# Mutating a nanobody against a cyclin-like protein from Clastoptera arizonana

The surface this nanobody covered was a patchwork of helices and connecting loops, with hydrophobic side chains lying among glutamates, lysines and histidines. It belongs to a cyclin-like domain-containing protein from Clastoptera arizonana, and the sequence used may be just one domain of it.

Target sequence: MYNSSTHFKNWTLSCEEDLLWKKLNVNIKYIKKLKETKGINDEFLLSAIEEQTIVQHYKIKLYDFCKRMVPKLPQNVINTAFHYYERFFLTVSVMEHHPKEILVTCVYLAAKIEEFFLPLFKFVANLKGNQENAREVILSKEIVILEYLNFNLVVYHPFKPLDGFFIHLKVGI

Starting nanobody (VHH): EVQLVESGGGLVQTGDSLRLSCAASGSTFDFPIMAWFRQAPGKQRELVARVDLLGSTKYADFAKVRFTISRDTAKQTVYLQMSSLRPEDTAVYYCAVTEGYEPYWGQGTQVTVSS

Here is the predicted structure of the unmutated complex.
């Protein structure tokens, strides 16, 4: 009675569980790499759950950035940027590539792929801080993102009209 | 270039309270982890407490009851409220933050607890 029917049925059930296991493997592999090469203290390492929490936090930042962009981004550009961001962090640890650098680069890359004309100098004008540093980061991370997405950049998204009621917590600066 | 400025250390009596603060500057990114460590003479540096972007905290066992870490993300400042201080808490207290995987360290602030 110990018991293939109950355990196997529970084991087979969720794409979300498969994604969680994939993210755990990414976390474990990168922690192992850091310990072997850098001797990092455990107190500065992130668990897979902590990484996911950070990824979700910066997804909110990505949405806010897209909404305040000048010129205004088409919805297909926004949707593609979210897809790139989510796919990237399925296979890459936030300890390897900071989500803030990746999110801005995802928006720039999405604009290029969706054929929304947006020169890099106009894009970086939307960013706070050092614009020349931002330009260098975007150019370097663009190649990284392309490699992890395996150069498959065209995205078909079903439009989701059910986003009608949500509350954005705006953390004011 | 990340810079850290600690303050709030000093000489106190057993049973007193102190509040340490550490202001970070030089980054446009929110720090994933802000933390306090301490090092007593002749001992290894040890974690006291850490706090992440979302306010989730982790404490060393000696700190769980008597110490509270908090952060103000808008000011990029981390605090350590220490109460019921004991002579064993005498140490240099260091602020640390992360950007990516690299920790940045403050210069430390001395806390001395007399009997």
């Amino acid at each position: 009675m110990y018991n293939s029917s109950t355990h196997f049925k529970n084991w087979t059930l969720s794409c979300e569980e498969d994604l969680l296991w994939k993210k755990l493997n990414v976390n474990i592999k990168y922690i192992k790499k850091l310990k072997e090469t850098k001797g990092i203290n455990d107190e500065f390492l992130l668990s897979a759950i902590e990484e996911q929490t950070i990824v979700q936090h910066y997804k909110i930042k990505l949405y806010d950035f897209c909404k305040r962009m000048v010129p205004k981004l088409p919805q297909n550009v926004i949707n593609t940027a979210f897809h790139y961001y989510e796919r990237f962090f399925l296979t890459v640890s936030v300890m390897e590539h900071h989500p803030k650098e990746i999110l801005v680069t995802c928006v720039y890359l999405a604009a290029k792929i969706e054929e929304f004309f947006l020169p890099l100098f106009k894009f970086v004008a939307n960013l706070k801080g050092n614009q020349e540093n931002a330009r260098e980061v975007i150019l370097s991370k663009e190649i990284v993102i392309l490699e992890y997405l395996n150069f498959n950049l065209v995205v078909y998204h079903p439009f989701k009209p059910l986003d009608g009621f949500f509350i954005h917590l705006k953390v004011g600066i | 270039e990340v810079q850290l400025v600690e303050s709030g250390g000093g000489l106190v009596q057993t049973g007193d309270s102190l509040r340490l603060s550490c202001a970070a500057s030089g980054s446009t990114f929110d720090f994933p982890i802000m933390a306090w460590f301490r090092q007593a003479p002749g001992k290894q540096r040890e974690l006291v407490a850490r706090v992440d972007l979302l306010g989730s905290t982790k404490y060393a066992d000696f700190a769980k009851v008597r110490f509270t870490i908090s952060r103000d993300t808008a000011k990029q400042t981390v605090y350590l409220q220490m109460s019921s201080l004991r002579p064993e808490d005498t140490a240099v207290y260091y602020c640390a933050v992360t950007e990516g995987y690299e920790p940045y360290w403050g210069q430390g602030t001395q806390v001395t607890v007399s009997s």

All the structures and binding effects below came from computer prediction, with nothing measured in a lab. Numbering runs sequentially along each chain, without an antibody numbering scheme. Each mutation was made in the binder, on the best design so far (the incumbent), and the mutant was compared with that design.

## 1. Mutant A96I

After A96I, the binder was predicted to lose affinity relative to the incumbent, which was still the starting design. A96 in CDR3 lay against target F44, as did binder I33, F37, T98, P103 and W105. The isoleucine mutant could not be docked with confidence, so its contacts were unknown. My guess is that a branched side chain overfilled an already crowded spot.

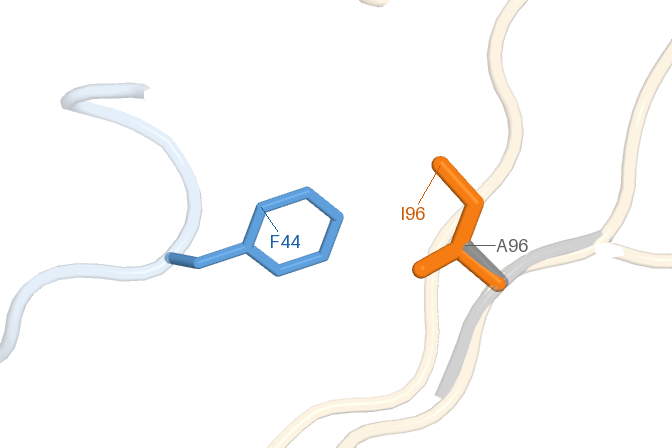
A96I laid onto the earlier design's pose beside target F44, with the old side chain gray, the new one orange and target residues blue. Only one of the repeated predictions is pictured each time, with dashes for its possible hydrogen bonds; the text counts only contacts that most of the models share.

## 2. Mutant R50H

With R50H, the binder was modelled as holding the target more loosely. R50 in CDR2 had formed a salt bridge with target E50 and a hydrogen bond to the backbone of target E43. No reliable binding pose emerged with histidine. It is shorter than arginine and mostly uncharged at neutral pH, so it probably could not do both jobs.

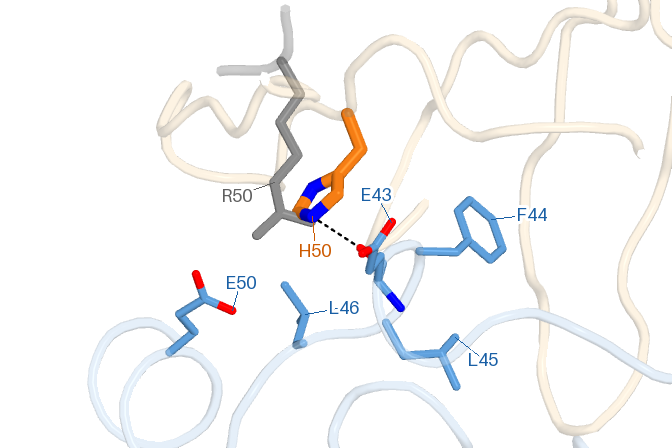
R50H with target E43, F44, L45, L46 and E50.

## 3. Mutant F29Y

F29Y left the binder's predicted affinity about where it was. In CDR1, F29 rested against target H98, K100 and E101, and tyrosine touched the same residues, apparently gaining little from its hydroxyl. Elsewhere, binder K58 formed a salt bridge with target E43 and binder P103 reached target I40, but the incumbent stayed.

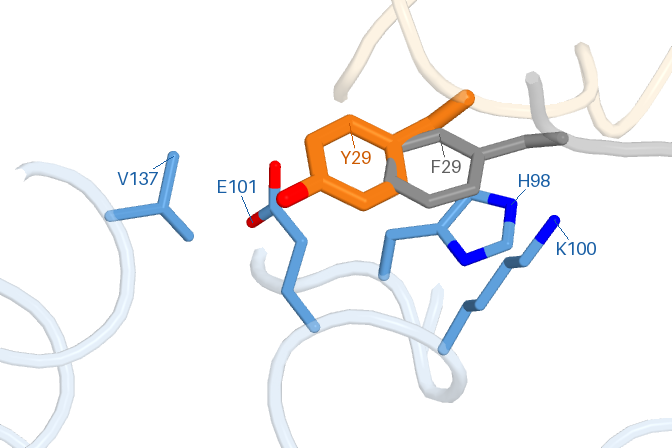
F29Y with target H98, K100, E101 and V137.

## 4. Mutant F29D

The F29D mutant's computed affinity fell below the incumbent's, and its placement on the target was uncertain. Aspartate might look like a partner for target K100, but it would also bring a negative charge near target E101. It offers little nonpolar surface to lay against those side chains or target H98, and either drawback could have mattered.

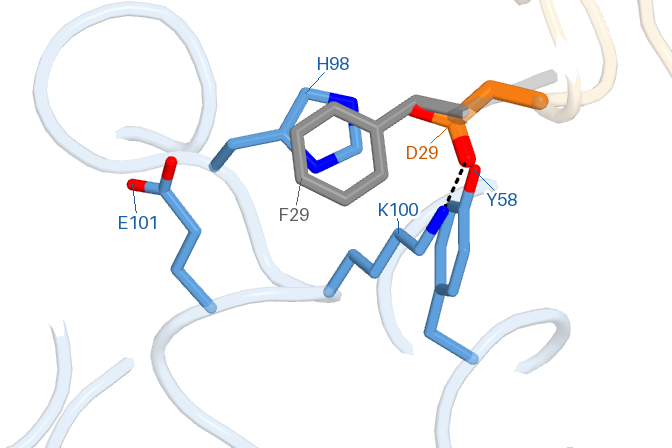
F29D with target Y58, H98, K100 and E101.

## 5. Mutant Y101N

Y101N weakened the predicted affinity for the target. This CDR3 tyrosine had leaned on target L34 and K38, whereas the asparagine mutant gave no trustworthy complex to inspect. A leucine and the hydrocarbon stem of a lysine make good partners for a broad ring, and a small polar amide was presumably a poor replacement.

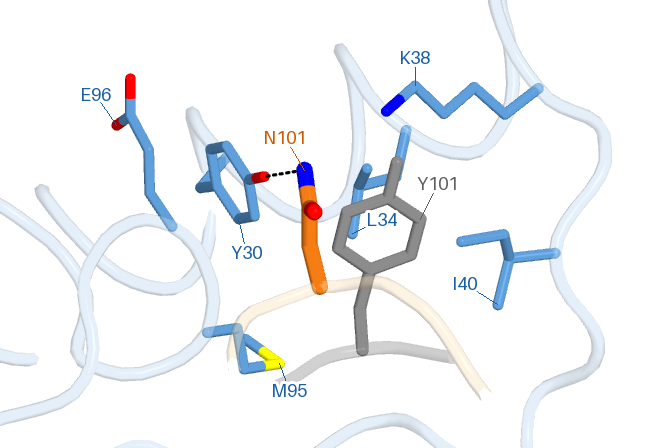
Y101N with target Y30, L34, K38, I40 and M95.

## 6. Mutant P32F

After P32F, the binder showed a large predicted gain in affinity. The CDR1 proline had only grazed target I54 and H98, while phenylalanine settled against target L46, I54, V94, H98 and P99. It seems to have filled a mostly hydrophobic pocket that proline left largely empty.

Binder D30 also gained hydrogen bonds to target H57 and, through its own backbone, to target Y58, and the salt bridge between binder K58 and target E43 appeared. P32F became the incumbent.

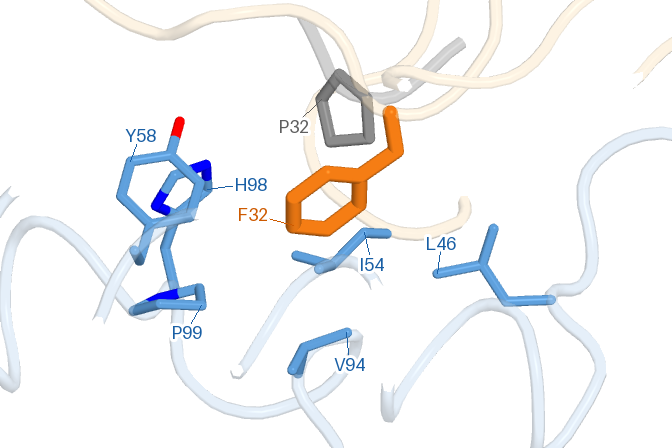
P32F with target L46, I54, Y58, V94, H98 and P99.

## 7. Mutant F32R

With F32R, the binder was expected to hold the target far more loosely than the incumbent. Of the ring's partners, arginine kept only target L46, although it added a hydrogen bond to the backbone of target F44. Binder D30 lost its backbone bond to target Y58. The new polar contact was apparently poor compensation for vacating the hydrophobic pocket.

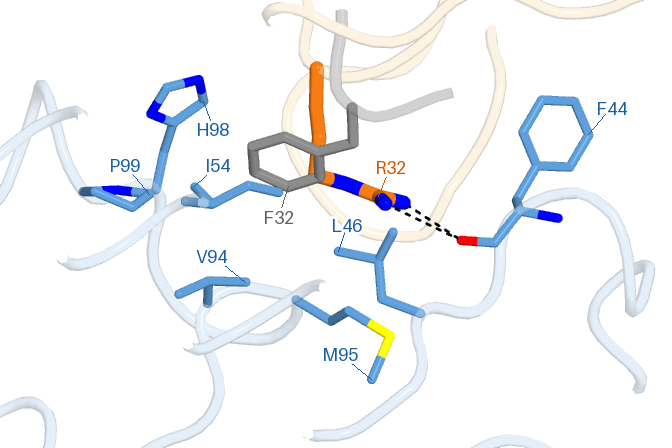
F32R with target F44, L46, I54, V94, H98 and P99.

## 8. Mutant R50G

R50G made the binder much weaker in the prediction. In the incumbent, the arginine bonded to the backbone of target E43 and L45 and paired with target E50. Glycine made no lasting contact at all.

Binder D30 also lost its bonds to target H57 and Y58, and binder K58 let go of target E43, while binder L54 picked up target H57. Such scattered changes suggest that the arginine helped position the whole binder.

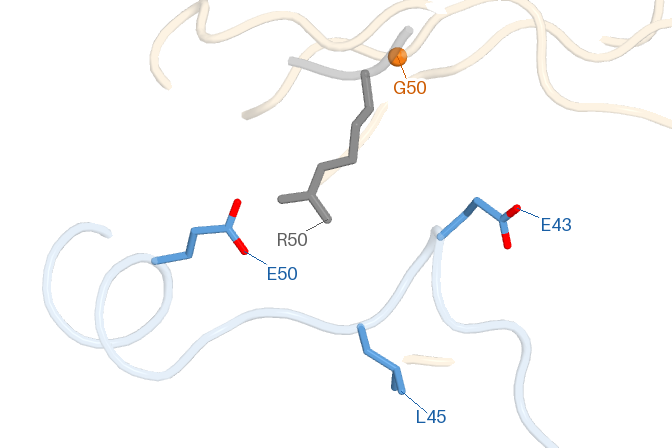
R50G with target E43, L45 and E50.

## 9. Mutant D52N

The D52N mutant's predicted affinity rose above the incumbent's. D52 in CDR2 had placed its negative charge close to the equally negative target E50, and asparagine formed a hydrogen bond with that glutamate instead. The amide is nearly the same size as the carboxylate but is neutral and can donate a hydrogen bond, so it likely turned a repulsion into an attraction. The incumbent now carried P32F and D52N.

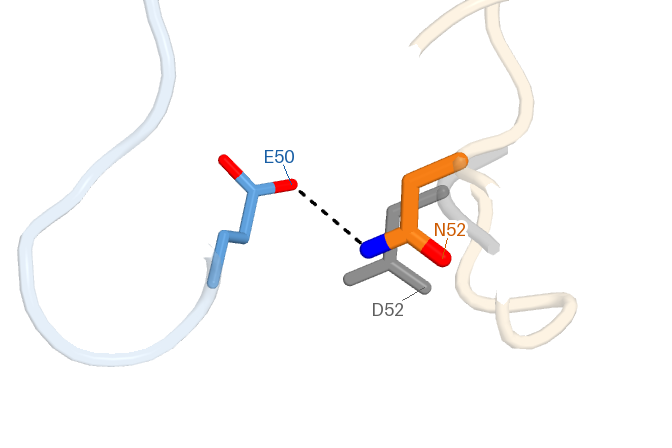
D52N beside target E50.

## 10. Mutant Y101L

Y101L lowered the modelled affinity. In this incumbent, the tyrosine lay against target L34, K38 and I40 and also hydrogen-bonded to K38. Leucine merely brushed target Y30, L34, I40 and M95. Being hydrophobic was apparently not enough here, perhaps because leucine lacked the reach and flat face of the ring.

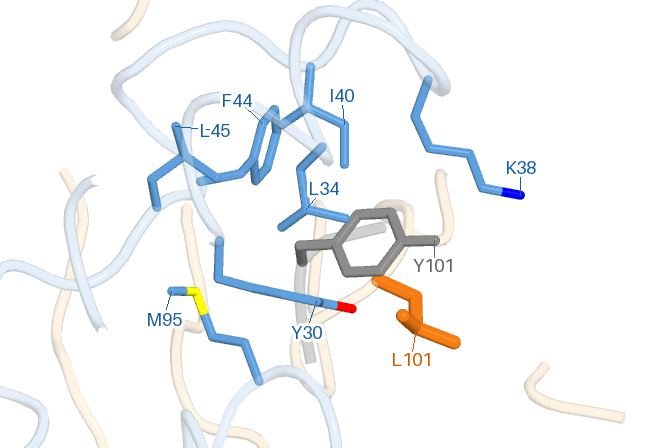
Y101L with target Y30, L34, K38, I40 and M95.

## 11. Mutant F32S

After F32S, the binder suffered a large loss in computed affinity. Serine touched only target L46, giving up target I54, V94, H98 and P99, and binder L53 also came away from target I54. Small, polar serine and long, charged arginine had now both left most of the pocket unoccupied, which pointed to a need for nonpolar bulk.

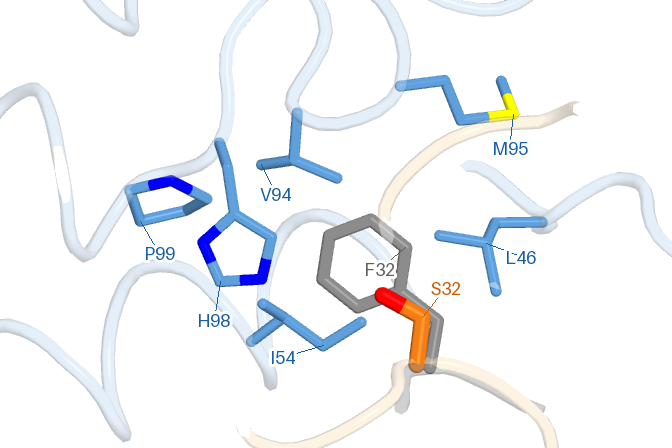
F32S with target L46, I54, V94, H98 and P99.

## 12. Mutant Y101W

With Y101W, the binder was predicted to hold the target about as well as the incumbent, which remained in place. Tryptophan kept target L34 and I40, dropped both the packing and the hydrogen bond with target K38, and reached target Y30 and M95. Leucine had only skimmed those same neighbours, so the broader ring plausibly made up for the lost lysine contact.

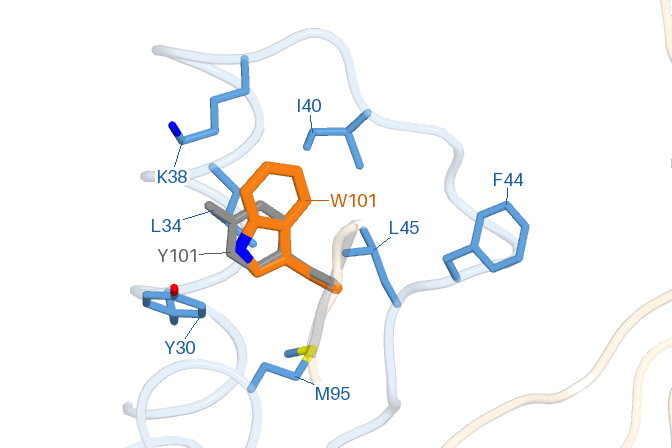
Y101W with target Y30, L34, K38, I40 and M95.

## 13. Mutant Y101F

Y101F made the binder neither clearly stronger nor weaker in the model, and tyrosine was retained. Phenylalanine stayed against target L34 and I40 but no longer engaged target K38. Since this mutation removed only the hydroxyl, the hydrogen bond seemed dispensable. What tyrosine, tryptophan and phenylalanine shared, and asparagine and leucine lacked, was an aromatic ring.

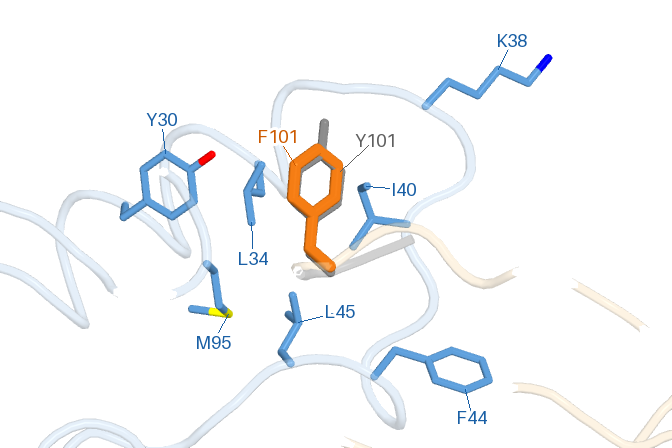
Y101F with target L34, K38 and I40.

## 14. Mutant P103L

The P103L mutant's predicted affinity sank far below the incumbent's. Both proline and leucine touched target F44 from CDR3, so the local contact did not explain the drop. Elsewhere, binder Y101 lost target I40, binder F29 lost target K100 and binder L53 lost target H57, while binder D30 gained contacts with target Y58 and H98. Proline restricts the backbone, and replacing it may have changed how CDR3 sat.

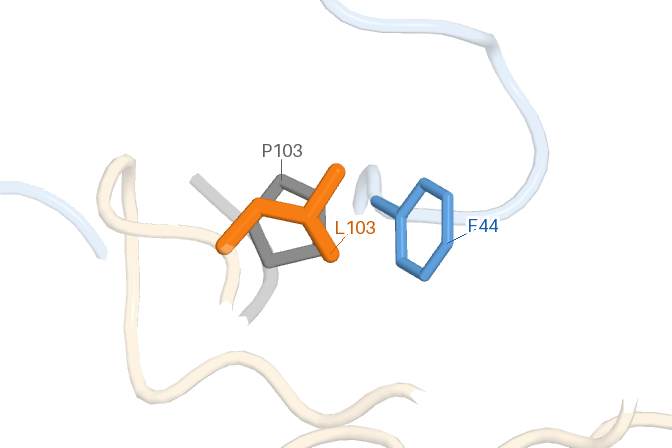
P103L beside target F44.

## 15. Mutant P103F

P103F also sharply weakened the computed affinity. The new ring kept proline's contact with target F44 and added target I40, but binder Y101 lost its hold on both target L34 and I40. The phenylalanine may have displaced its neighbour. Both replacements at 103 disturbed Y101, consistent with proline's compact size or rigidity helping to present that ring.

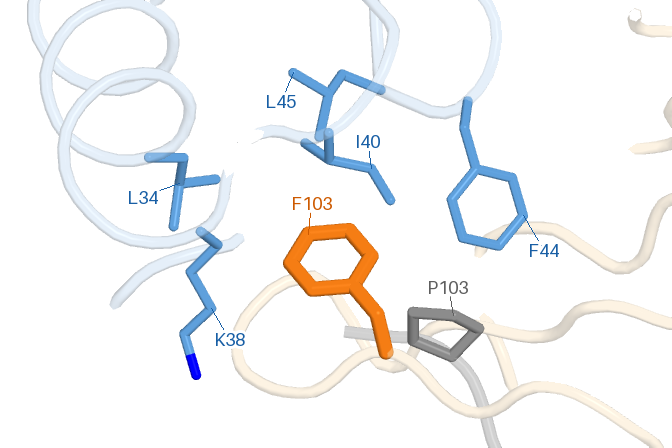
P103F with target L34, K38, I40, F44 and L45.

## 16. Mutant F29L

After F29L, the binder showed a predicted gain in affinity. Leucine sat against target H98, K100 and E101, just as phenylalanine had. Next door, binder D30 gained packing against target Y58 and a hydrogen bond from its own backbone to target H98.

A smaller hydrophobic side chain may have let CDR1 settle more comfortably. However, the same D30 contacts had appeared with P103L, so they cannot be the whole explanation. F29L joined P32F and D52N in the incumbent.

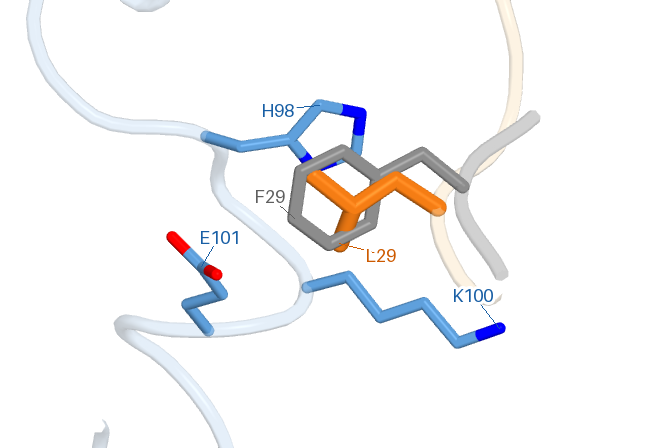
F29L with target H98, K100 and E101.

## 17. Mutant F32L

With F32L, the binder's expected affinity roughly matched the incumbent's. Leucine kept target L46, I54, V94 and H98 and exchanged target P99 for M95, while binder L54 gained a contact with target I54. This pocket therefore seemed to accept a sizeable hydrophobic side chain whether or not it was aromatic. With no clear gain, phenylalanine stayed.

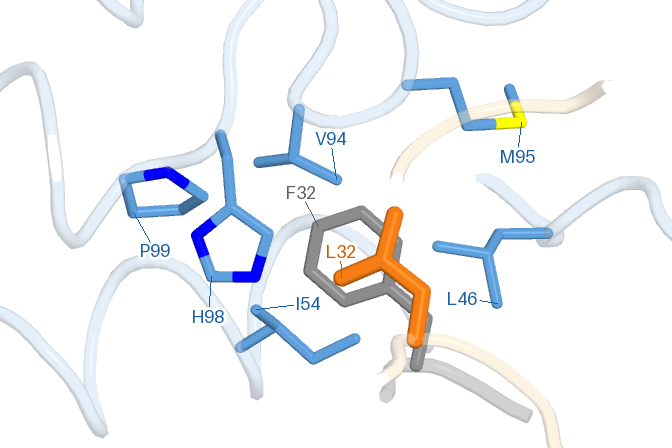
F32L with target L46, I54, V94, M95, H98 and P99.

## 18. Mutant R50V

R50V reduced the predicted affinity. Arginine had supplied a salt bridge to target E50 and a hydrogen bond to the backbone of target L45, whereas valine made only glancing contact with target E43. The salt bridge from binder K58 to target E43 disappeared too. Like histidine and glycine, valine presumably lacked the necessary combination of length and positive charge.

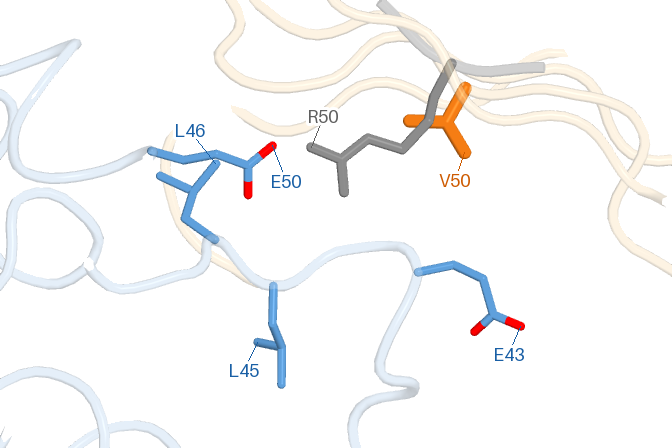
R50V with target E43, L45, L46 and E50.

## The best design

The best design overall carried F29L, P32F and D52N. It was predicted to bind far better than the starting nanobody, with a confidently modelled interface, and the largest step came from P32F.

Final sequence: EVQLVESGGGLVQTGDSLRLSCAASGSTLDFFIMAWFRQAPGKQRELVARVNLLGSTKYADFAKVRFTISRDTAKQTVYLQMSSLRPEDTAVYYCAVTEGYEPYWGQGTQVTVSS

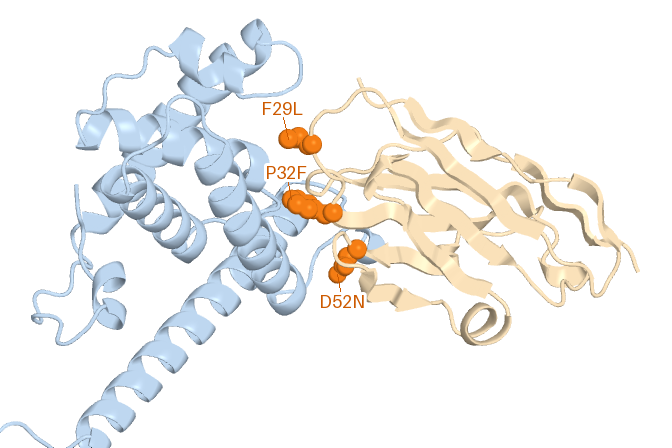
The whole final complex, with the target pale blue, the binder pale orange and the side chains that differ from the start as orange spheres.

## What this target wants from a binder

The predictions favored a sizeable hydrophobic side chain, phenylalanine or leucine, at binder position 32, in the pocket lined by target L46, I54, V94 and H98. Proline, serine and arginine all did much worse there. At binder position 29, against target H98, K100 and E101, they preferred leucine to the aromatic rings and disfavored aspartate.

Around target E50, the models favored a positive charge and hydrogen-bond donors. That meant keeping arginine at binder position 50, where it also reached the target backbone, and using asparagine at 52 in place of an acid.

Against target L34 and I40, the predictions called for an aromatic ring at binder position 101, with tyrosine, phenylalanine and tryptophan about equal. Around target F44, they favored leaving the compact binder residues A96 and P103 alone, since every larger replacement tried there lowered the predicted affinity. Binder I33, F37, T98 and W105 also surrounded that phenylalanine, but they were never mutated, so their preferences remained unknown.